User: What surface does this nanobody cover on its target, an acyl carrier protein from Actinomycetes?

Target: MAYSEKEILDGLAEIIDEIAGVPAAEVTPEKSFVDDLDIDSLSMVEIAVAAQDKFGVEIPDDQLKDLKTVQDVINYIQK

Starting nanobody: DVQLVESGGGLVQPGGSLRLSCAASESISGFLVMAWYRQGPGEQRELVAVITSGGETIYADSVKGRFTISRDNAKNMVYLLMSNLRPEDTAVYYCNRSSRGPWGQGTQVTVSS

Predicted structure:
């Protein structure tokens, strides 16, 4: 594995804070982007693109719609 | 905070081209993303194009193949090259590093015959 779960969580928290204005401390694995973090669809696209760039992964649009929580994205990036 | 000033808009005929510019007051090389958005009359602001610090780009389906986003970190500029413009592209165009704002005045693009 190129990244640990903690490395991915920390990176996602920074990305979400910069793009969506959600404090990094609120970004925990169980949080839902929509229900818990109030992240809209525009912000999700920007977050996904930044994550692809940072972690060297590809997240196609049809896969992105299935990633509902921070943990879902962590799991996706780890492989 | 970084100041972003949009320019390059204008009145064009359908099928025409424009290049929008976004001038930043400080270095953009560390920004995770830069993006162009637009808001038509009575509509919500929508994402048009995104470019990452690594150069990855993504476009709204409605503009794919017609618009090109680019960034010039040395000049602190972000560009949107728009070609084959259509009346539905009429909007105020904004650049930003975040979809949350703050928003500048934008630059008006009007596509009308």
């Amino acid at each position: 594995m190129a990244y640990s779960e903690k490395e991915i969580l920390d990176g996602l928290a920074e990305i979400i804070d910069e793009i969506a204005g959600v404090p990094a401390a609120e970004v925990t694995p169980e949080k839902s982007f929509v229900d818990d973090l109030d992240i809209d669809s525009l912000s999700m696209v920007e977050i996904a693109v930044a994550a692809q760039d940072k972690f060297g992964v590809e997240i196609p649009d049809d896969q992105l719609k299935d990633l509902k929580t921070v943990q879902d994205v962590i799991n996706y990036i780890q492989k | 905070d970084v100041q972003l000033v949009e320019s390059g808009g204008g009145l064009v005929q359908p099928g025409g081209s424009l290049r929008l510019s976004c001038a930043a007051s400080e270095s953009i090389s560390g920004f995770l993303v830069m993006a162009w958005y637009r808001q038509g009359p009575g509509e919500q602001r929508e994402l048009v194009a995104v470019i990452t610090s690594g150069g990855e780009t993504i476009y709204a389906d409605s503009v794919k193949g017609r618009f090109t986003i680019s960034r010039d970190n040395a000049k602190n500029m972000v560009y949107l090259l728009m070609s084959n413009l259509r009346p539905e592209d009429t909007a105020v165009y904004y650049c930003n590093r975040s979809s949350r704002g703050p928003w500048g005045q934008g630059t008006q693009v009007t596509v009308s015959s």

Model: It covers a mostly helical, acidic face, where the target's E18, E46 and D53 lie among nonpolar residues such as I15, I19, V45 and V49. Numbering is sequential along each chain, with no antibody scheme. All structures here are models, and the effects on binding are computed from them rather than measured.

User: Taking the start as the working design, what does A35→R in the binder's CDR1 do?

Model: A35 only grazes target E46. The swap is predicted to destabilize the complex severely, and the mutant has no reliable pose. Arginine might seem suited to an acidic surface, but there is probably too little room for it here.

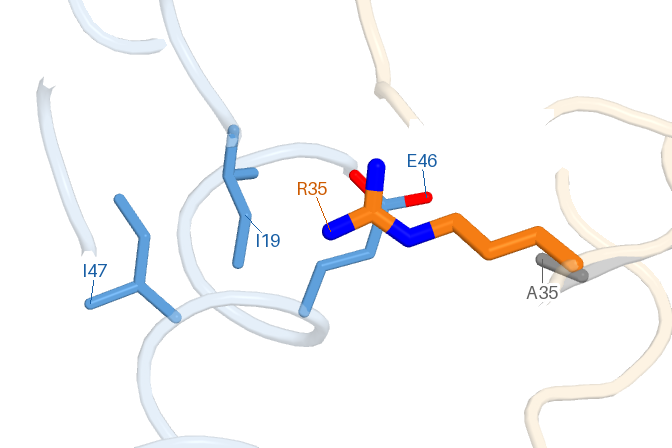
A35→R laid onto the earlier pose near target I19, E46 and I47, with the old side chain gray, the new one orange and target residues blue. These views use one predicted model apiece and draw its polar contacts as dashes; the text goes by what most predictions agree on, which may be fewer bonds.

User: What about F31→K, also in CDR1?

Model: F31 makes marginal contact with target E18. Predicted affinity falls sharply. The nanobody cannot be placed with confidence, and so slight an original contact does not explain why.

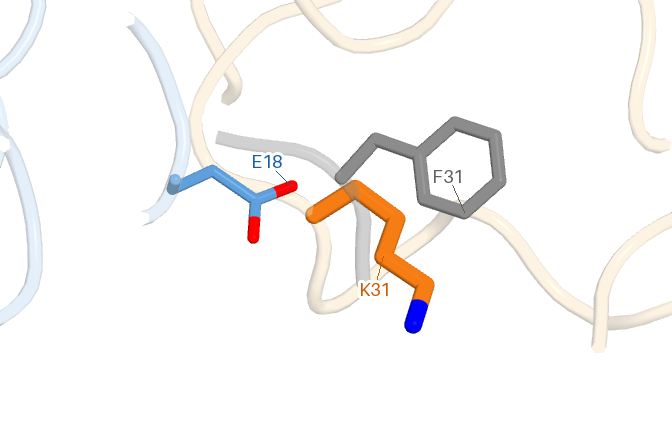
F31→K beside target E18.

User: And G54→Q in CDR2?

Model: The backbone of G54 hydrogen-bonds to target D53. This mutant scores below the working design, and its binding geometry is uncertain. Glycine may allow a loop shape that glutamine adopts less easily.

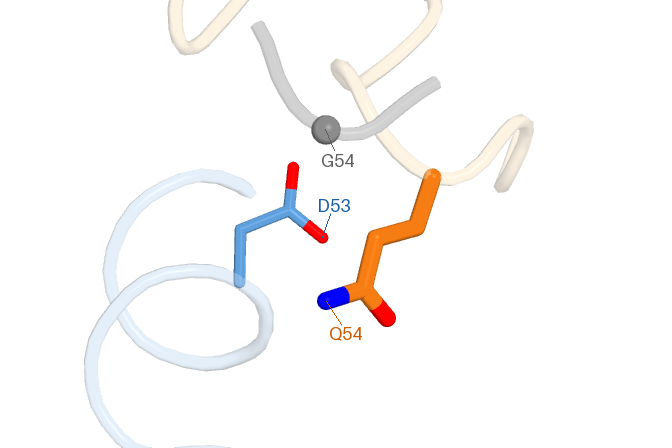
G54→Q beside target D53.

User: What happens with V33→I in CDR1?

Model: V33 rests against target I19. The modelled interaction gets much stronger, and this mutant becomes the working design. I33 now lies against target E46, while the binder's framework residues Y37 and L47 gain contact with target L42. Binder S98 trades its hydrogen bond to the target's I19 backbone for packing, and R100 loses its bond to the A20 backbone. The extra carbon may settle the whole interface into a closer fit.

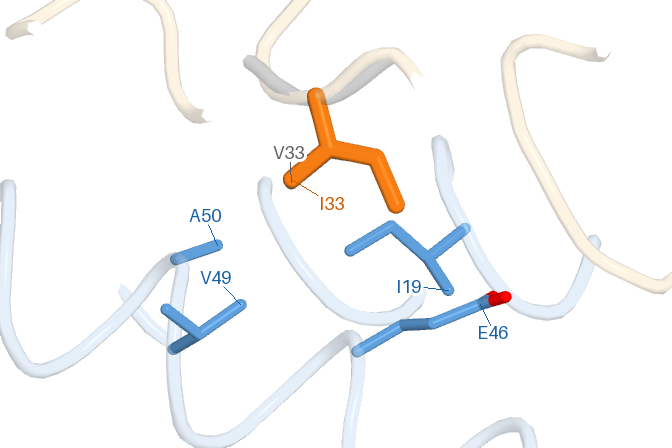
V33→I among target I19, E46, V49 and A50.

User: With I33 in place, how does S99→I in CDR3 fare?

Model: S99 touches target L42 and hydrogen-bonds to S43 and E46, reaching E46 through its backbone too. Predicted affinity is far lower, and no dependable pose emerges. Isoleucine removes the hydroxyl and adds bulk where a small polar group probably fits closely.

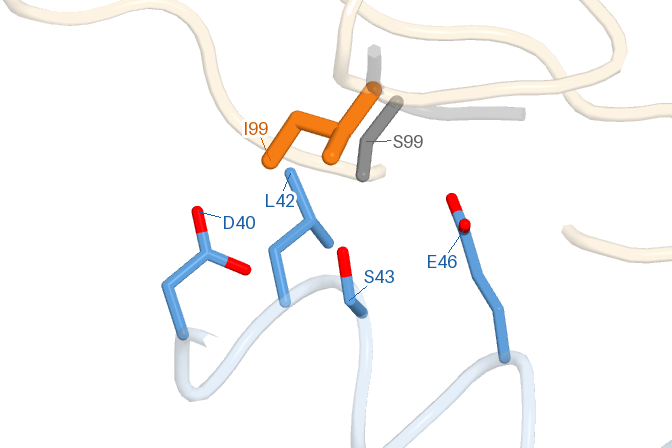
S99→I laid onto the earlier pose near target D40, L42, S43 and E46.

User: What does E56→I do in CDR2?

Model: E56 contacts target V49 and hydrogen-bonds to Q52, but its negative charge sits close to D53. The swap is predicted to stabilize the complex and joins the working design. I56 packs against target Q52 and D53, and binder S53 gains a hydrogen bond to D53. Relief from charge repulsion, together with the new packing, probably outweighs the lost bond.

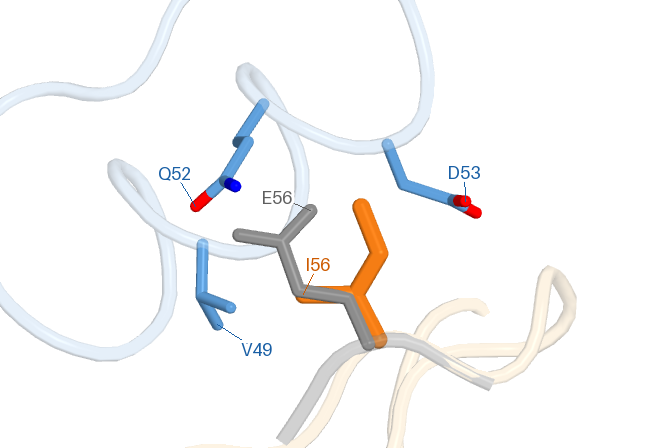
E56→I near target V49, Q52 and D53.

User: And S53→T in the same loop?

Model: S53 makes that hydrogen bond to target D53. Predicted affinity is essentially unchanged, so serine stays. Threonine only brushes D53, which suggests that this particular bond adds little.

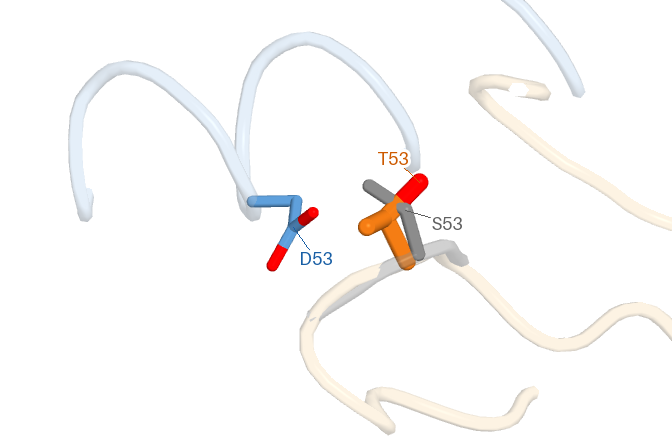
S53→T beside target D53.

User: Back at binder position 56, what about I56→N?

Model: I56 lies against target Q52 and D53. With asparagine, the modelled interaction gets weaker. N56 hydrogen-bonds to D53 but loses the packing, and the binder's D61 comes close to the like-charged D61 of the target. A new polar bond apparently fails to make up for those changes.

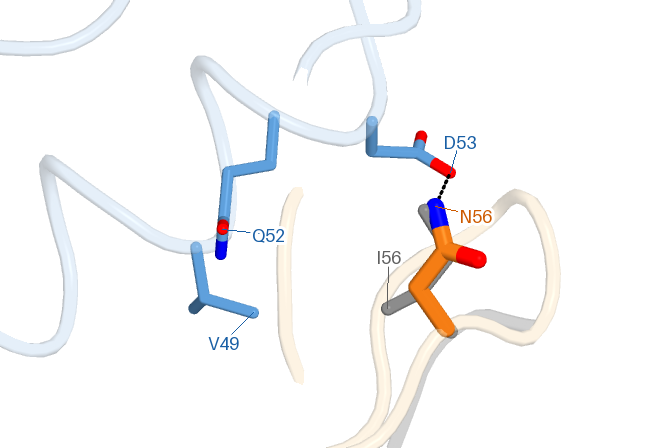
I56→N near target V49, Q52 and D53.

User: How does F31→H in CDR1 compare?

Model: F31 still only skims target E18. The mutant scores below the working design. Histidine makes equally little contact, but the salt bridge from binder R97 to target E18 disappears. Phenylalanine may act indirectly, by supporting the neighbouring loops.

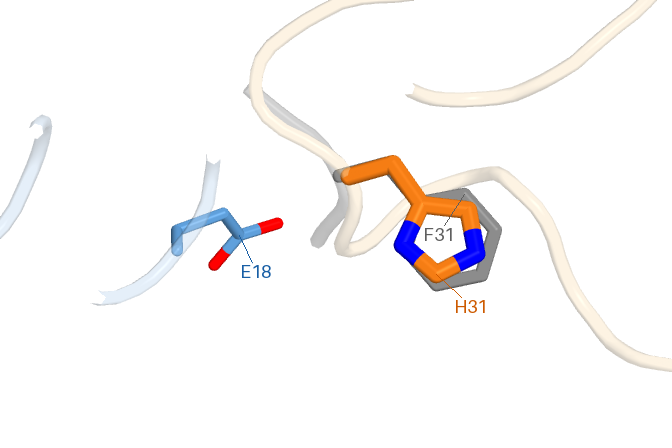
F31→H beside target E18.

User: What comes of T52→I in CDR2?

Model: T52 sits against target V49 and D53 and hydrogen-bonds to the latter. Predicted affinity falls steeply, leaving no trustworthy pose. Isoleucine cannot supply that side-chain bond, and its larger size may crowd the target helix.

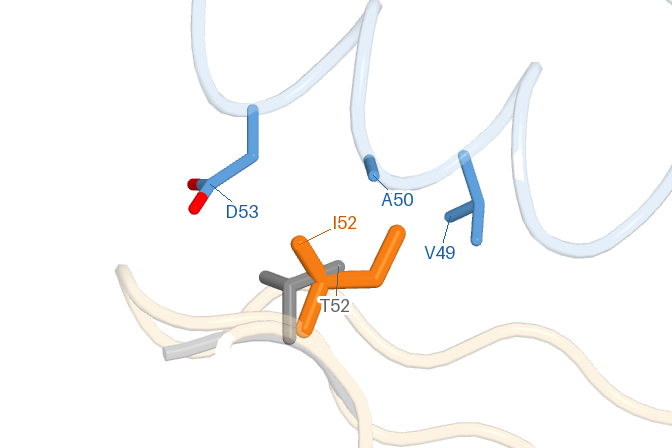
T52→I laid onto the earlier pose near target V49, A50 and D53.

User: And L32→E in CDR1?

Model: L32 packs against target I15 and E18, and its backbone hydrogen-bonds to E18. The swap is predicted to destabilize the complex. Glutamate keeps those contacts and adds a salt bridge to target K54, but it also sits near the negative E14 and E18. Packing shifts elsewhere too, with binder I56 losing target Q52. Repulsion from the acidic neighbours probably costs more than the bridge returns.

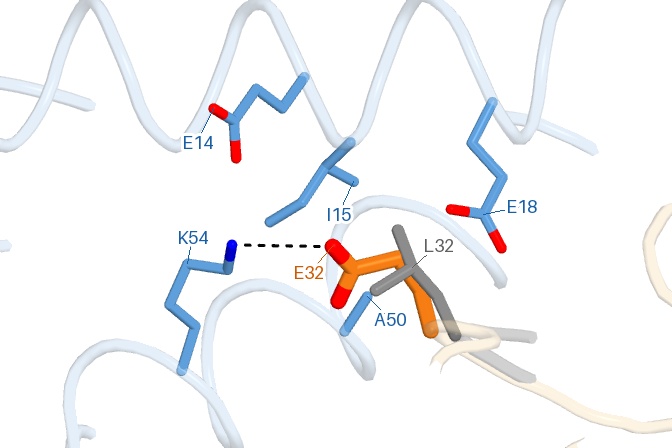
L32→E among target E14, I15, E18, A50 and K54.

User: What does R97→K do in CDR3?

Model: R97 forms the salt bridge with target E18. The mutant scores about level with the working design, which keeps arginine. Lysine hardly reaches E18, and the backbone bond from binder L32 to E18 also goes. The bridge thus seems dispensable, at least while a positive charge remains, so its loss alone may not explain the F31→H result.

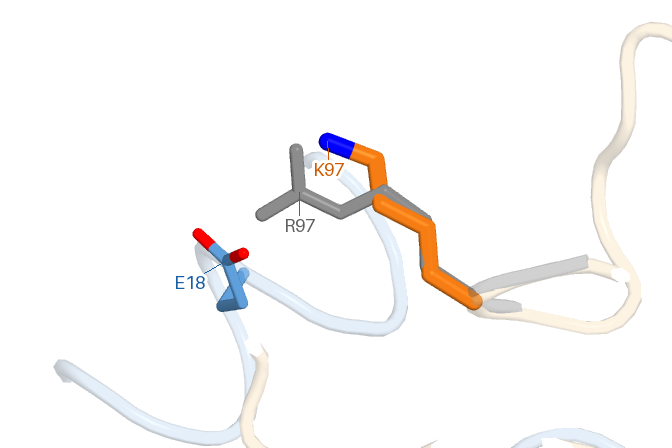
R97→K beside target E18.

User: What about F31→K now that the binder carries I33 and I56?

Model: F31 has just its faint contact with target E18. Predicted affinity is lower again, though the drop is smaller than before. Lysine scarcely meets E18 despite their opposite charges, and binder R97 loses its salt bridge. A role for phenylalanine in shaping the loops would fit both lysine and histidine, but the contacts do not establish it.

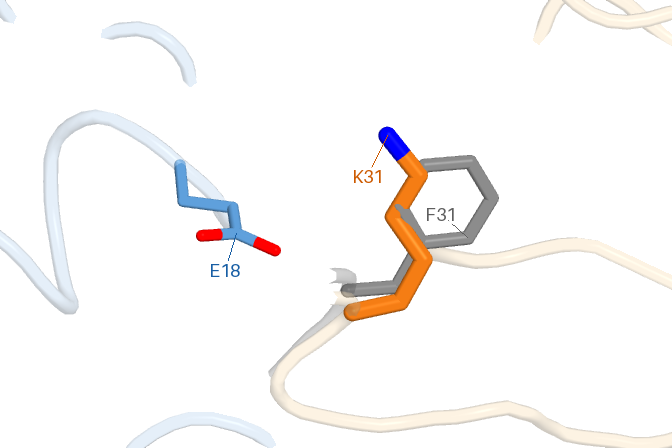
F31→K next to target E18.

User: How does R100→D in CDR3 fare?

Model: R100 hydrogen-bonds to the backbone of target I19 and leans on A20. The modelled interaction gets weaker. Aspartate makes only glancing contact with target I19, A20 and G21. It is probably too short, and its side chain cannot donate a hydrogen bond to a backbone carbonyl as arginine's can.

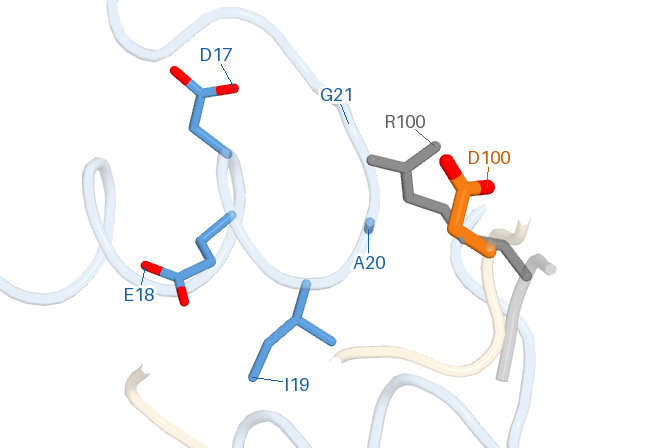
R100→D near target D17, E18, I19, A20 and G21.

User: And I56→H in CDR2?

Model: I56 provides packing against target Q52 and D53. Predicted affinity falls with histidine, which retains only a light touch on D53. Taken with glutamate and asparagine, this suggests that the position favors nonpolar packing even though its partners are polar.

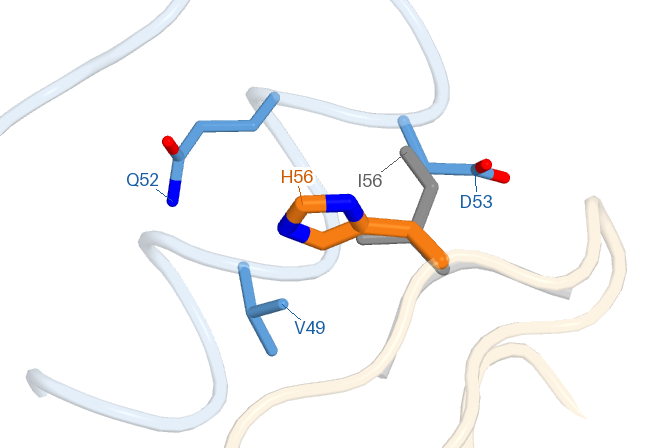
I56→H near target V49, Q52 and D53.

User: What happens with I58→Y, further along CDR2?

Model: I58 contacts target V49. Predicted affinity rises, and the working design takes up the swap. Y58 keeps V49, extends to target V45 and D61, and hydrogen-bonds to that aspartate. The ring probably covers more of the nonpolar patch while its hydroxyl reaches the acidic edge.

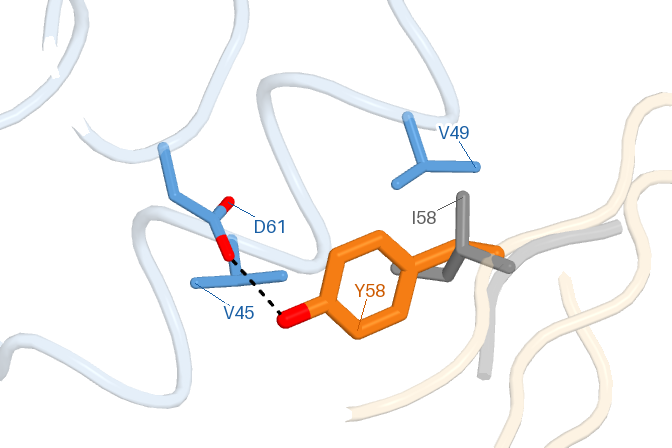
I58→Y among target V45, V49 and D61.

User: Which design comes out best overall?

Model: The one carrying V33→I, E56→I and I58→Y. It scores far above the start, and its interface is predicted with confidence.

Its sequence is: DVQLVESGGGLVQPGGSLRLSCAASESISGFLIMAWYRQGPGEQRELVAVITSGGITYYADSVKGRFTISRDNAKNMVYLLMSNLRPEDTAVYYCNRSSRGPWGQGTQVTVSS

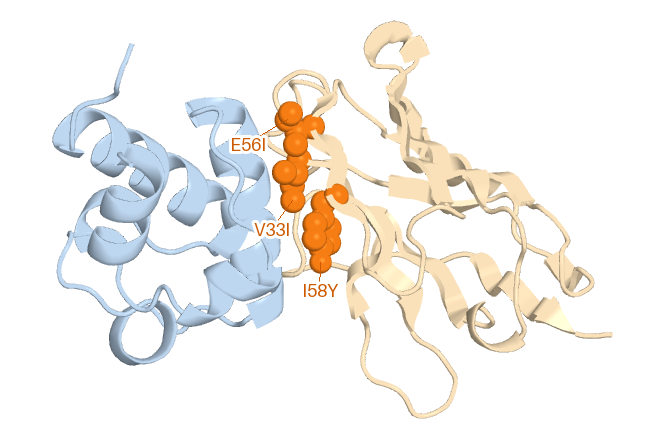
The whole final complex, with the target pale blue, the binder pale orange and the side chains that differ from the start as orange spheres.

User: So what does this target want from a binder?

Model: The predictions favor close packing along the target helix from L42 to D53, with isoleucine at binder positions 33 and 56, tyrosine at 58, and support from Y37, L47 and V50. They also favor small hydrogen-bonding residues on the binder: S99 facing target S43 and E46, and T52 and the G54 backbone facing target D53.

Around the target's I15 to A20 stretch, they favor leucine at binder position 32 and the long, positive arginine at 100. Phenylalanine is preferred at 31 despite its scant contact, while 53 tolerates serine or threonine and 97 arginine or lysine.

They argue against acidic side chains at binder positions 32, 56 and 100, polar replacements at 31 and 56, and added bulk at 35, 52, 54 and 99. Although the target is acidic, adding positive charge at binder position 31 or 35 lowers predicted affinity, so a side chain apparently has to fit its site before its charge can help.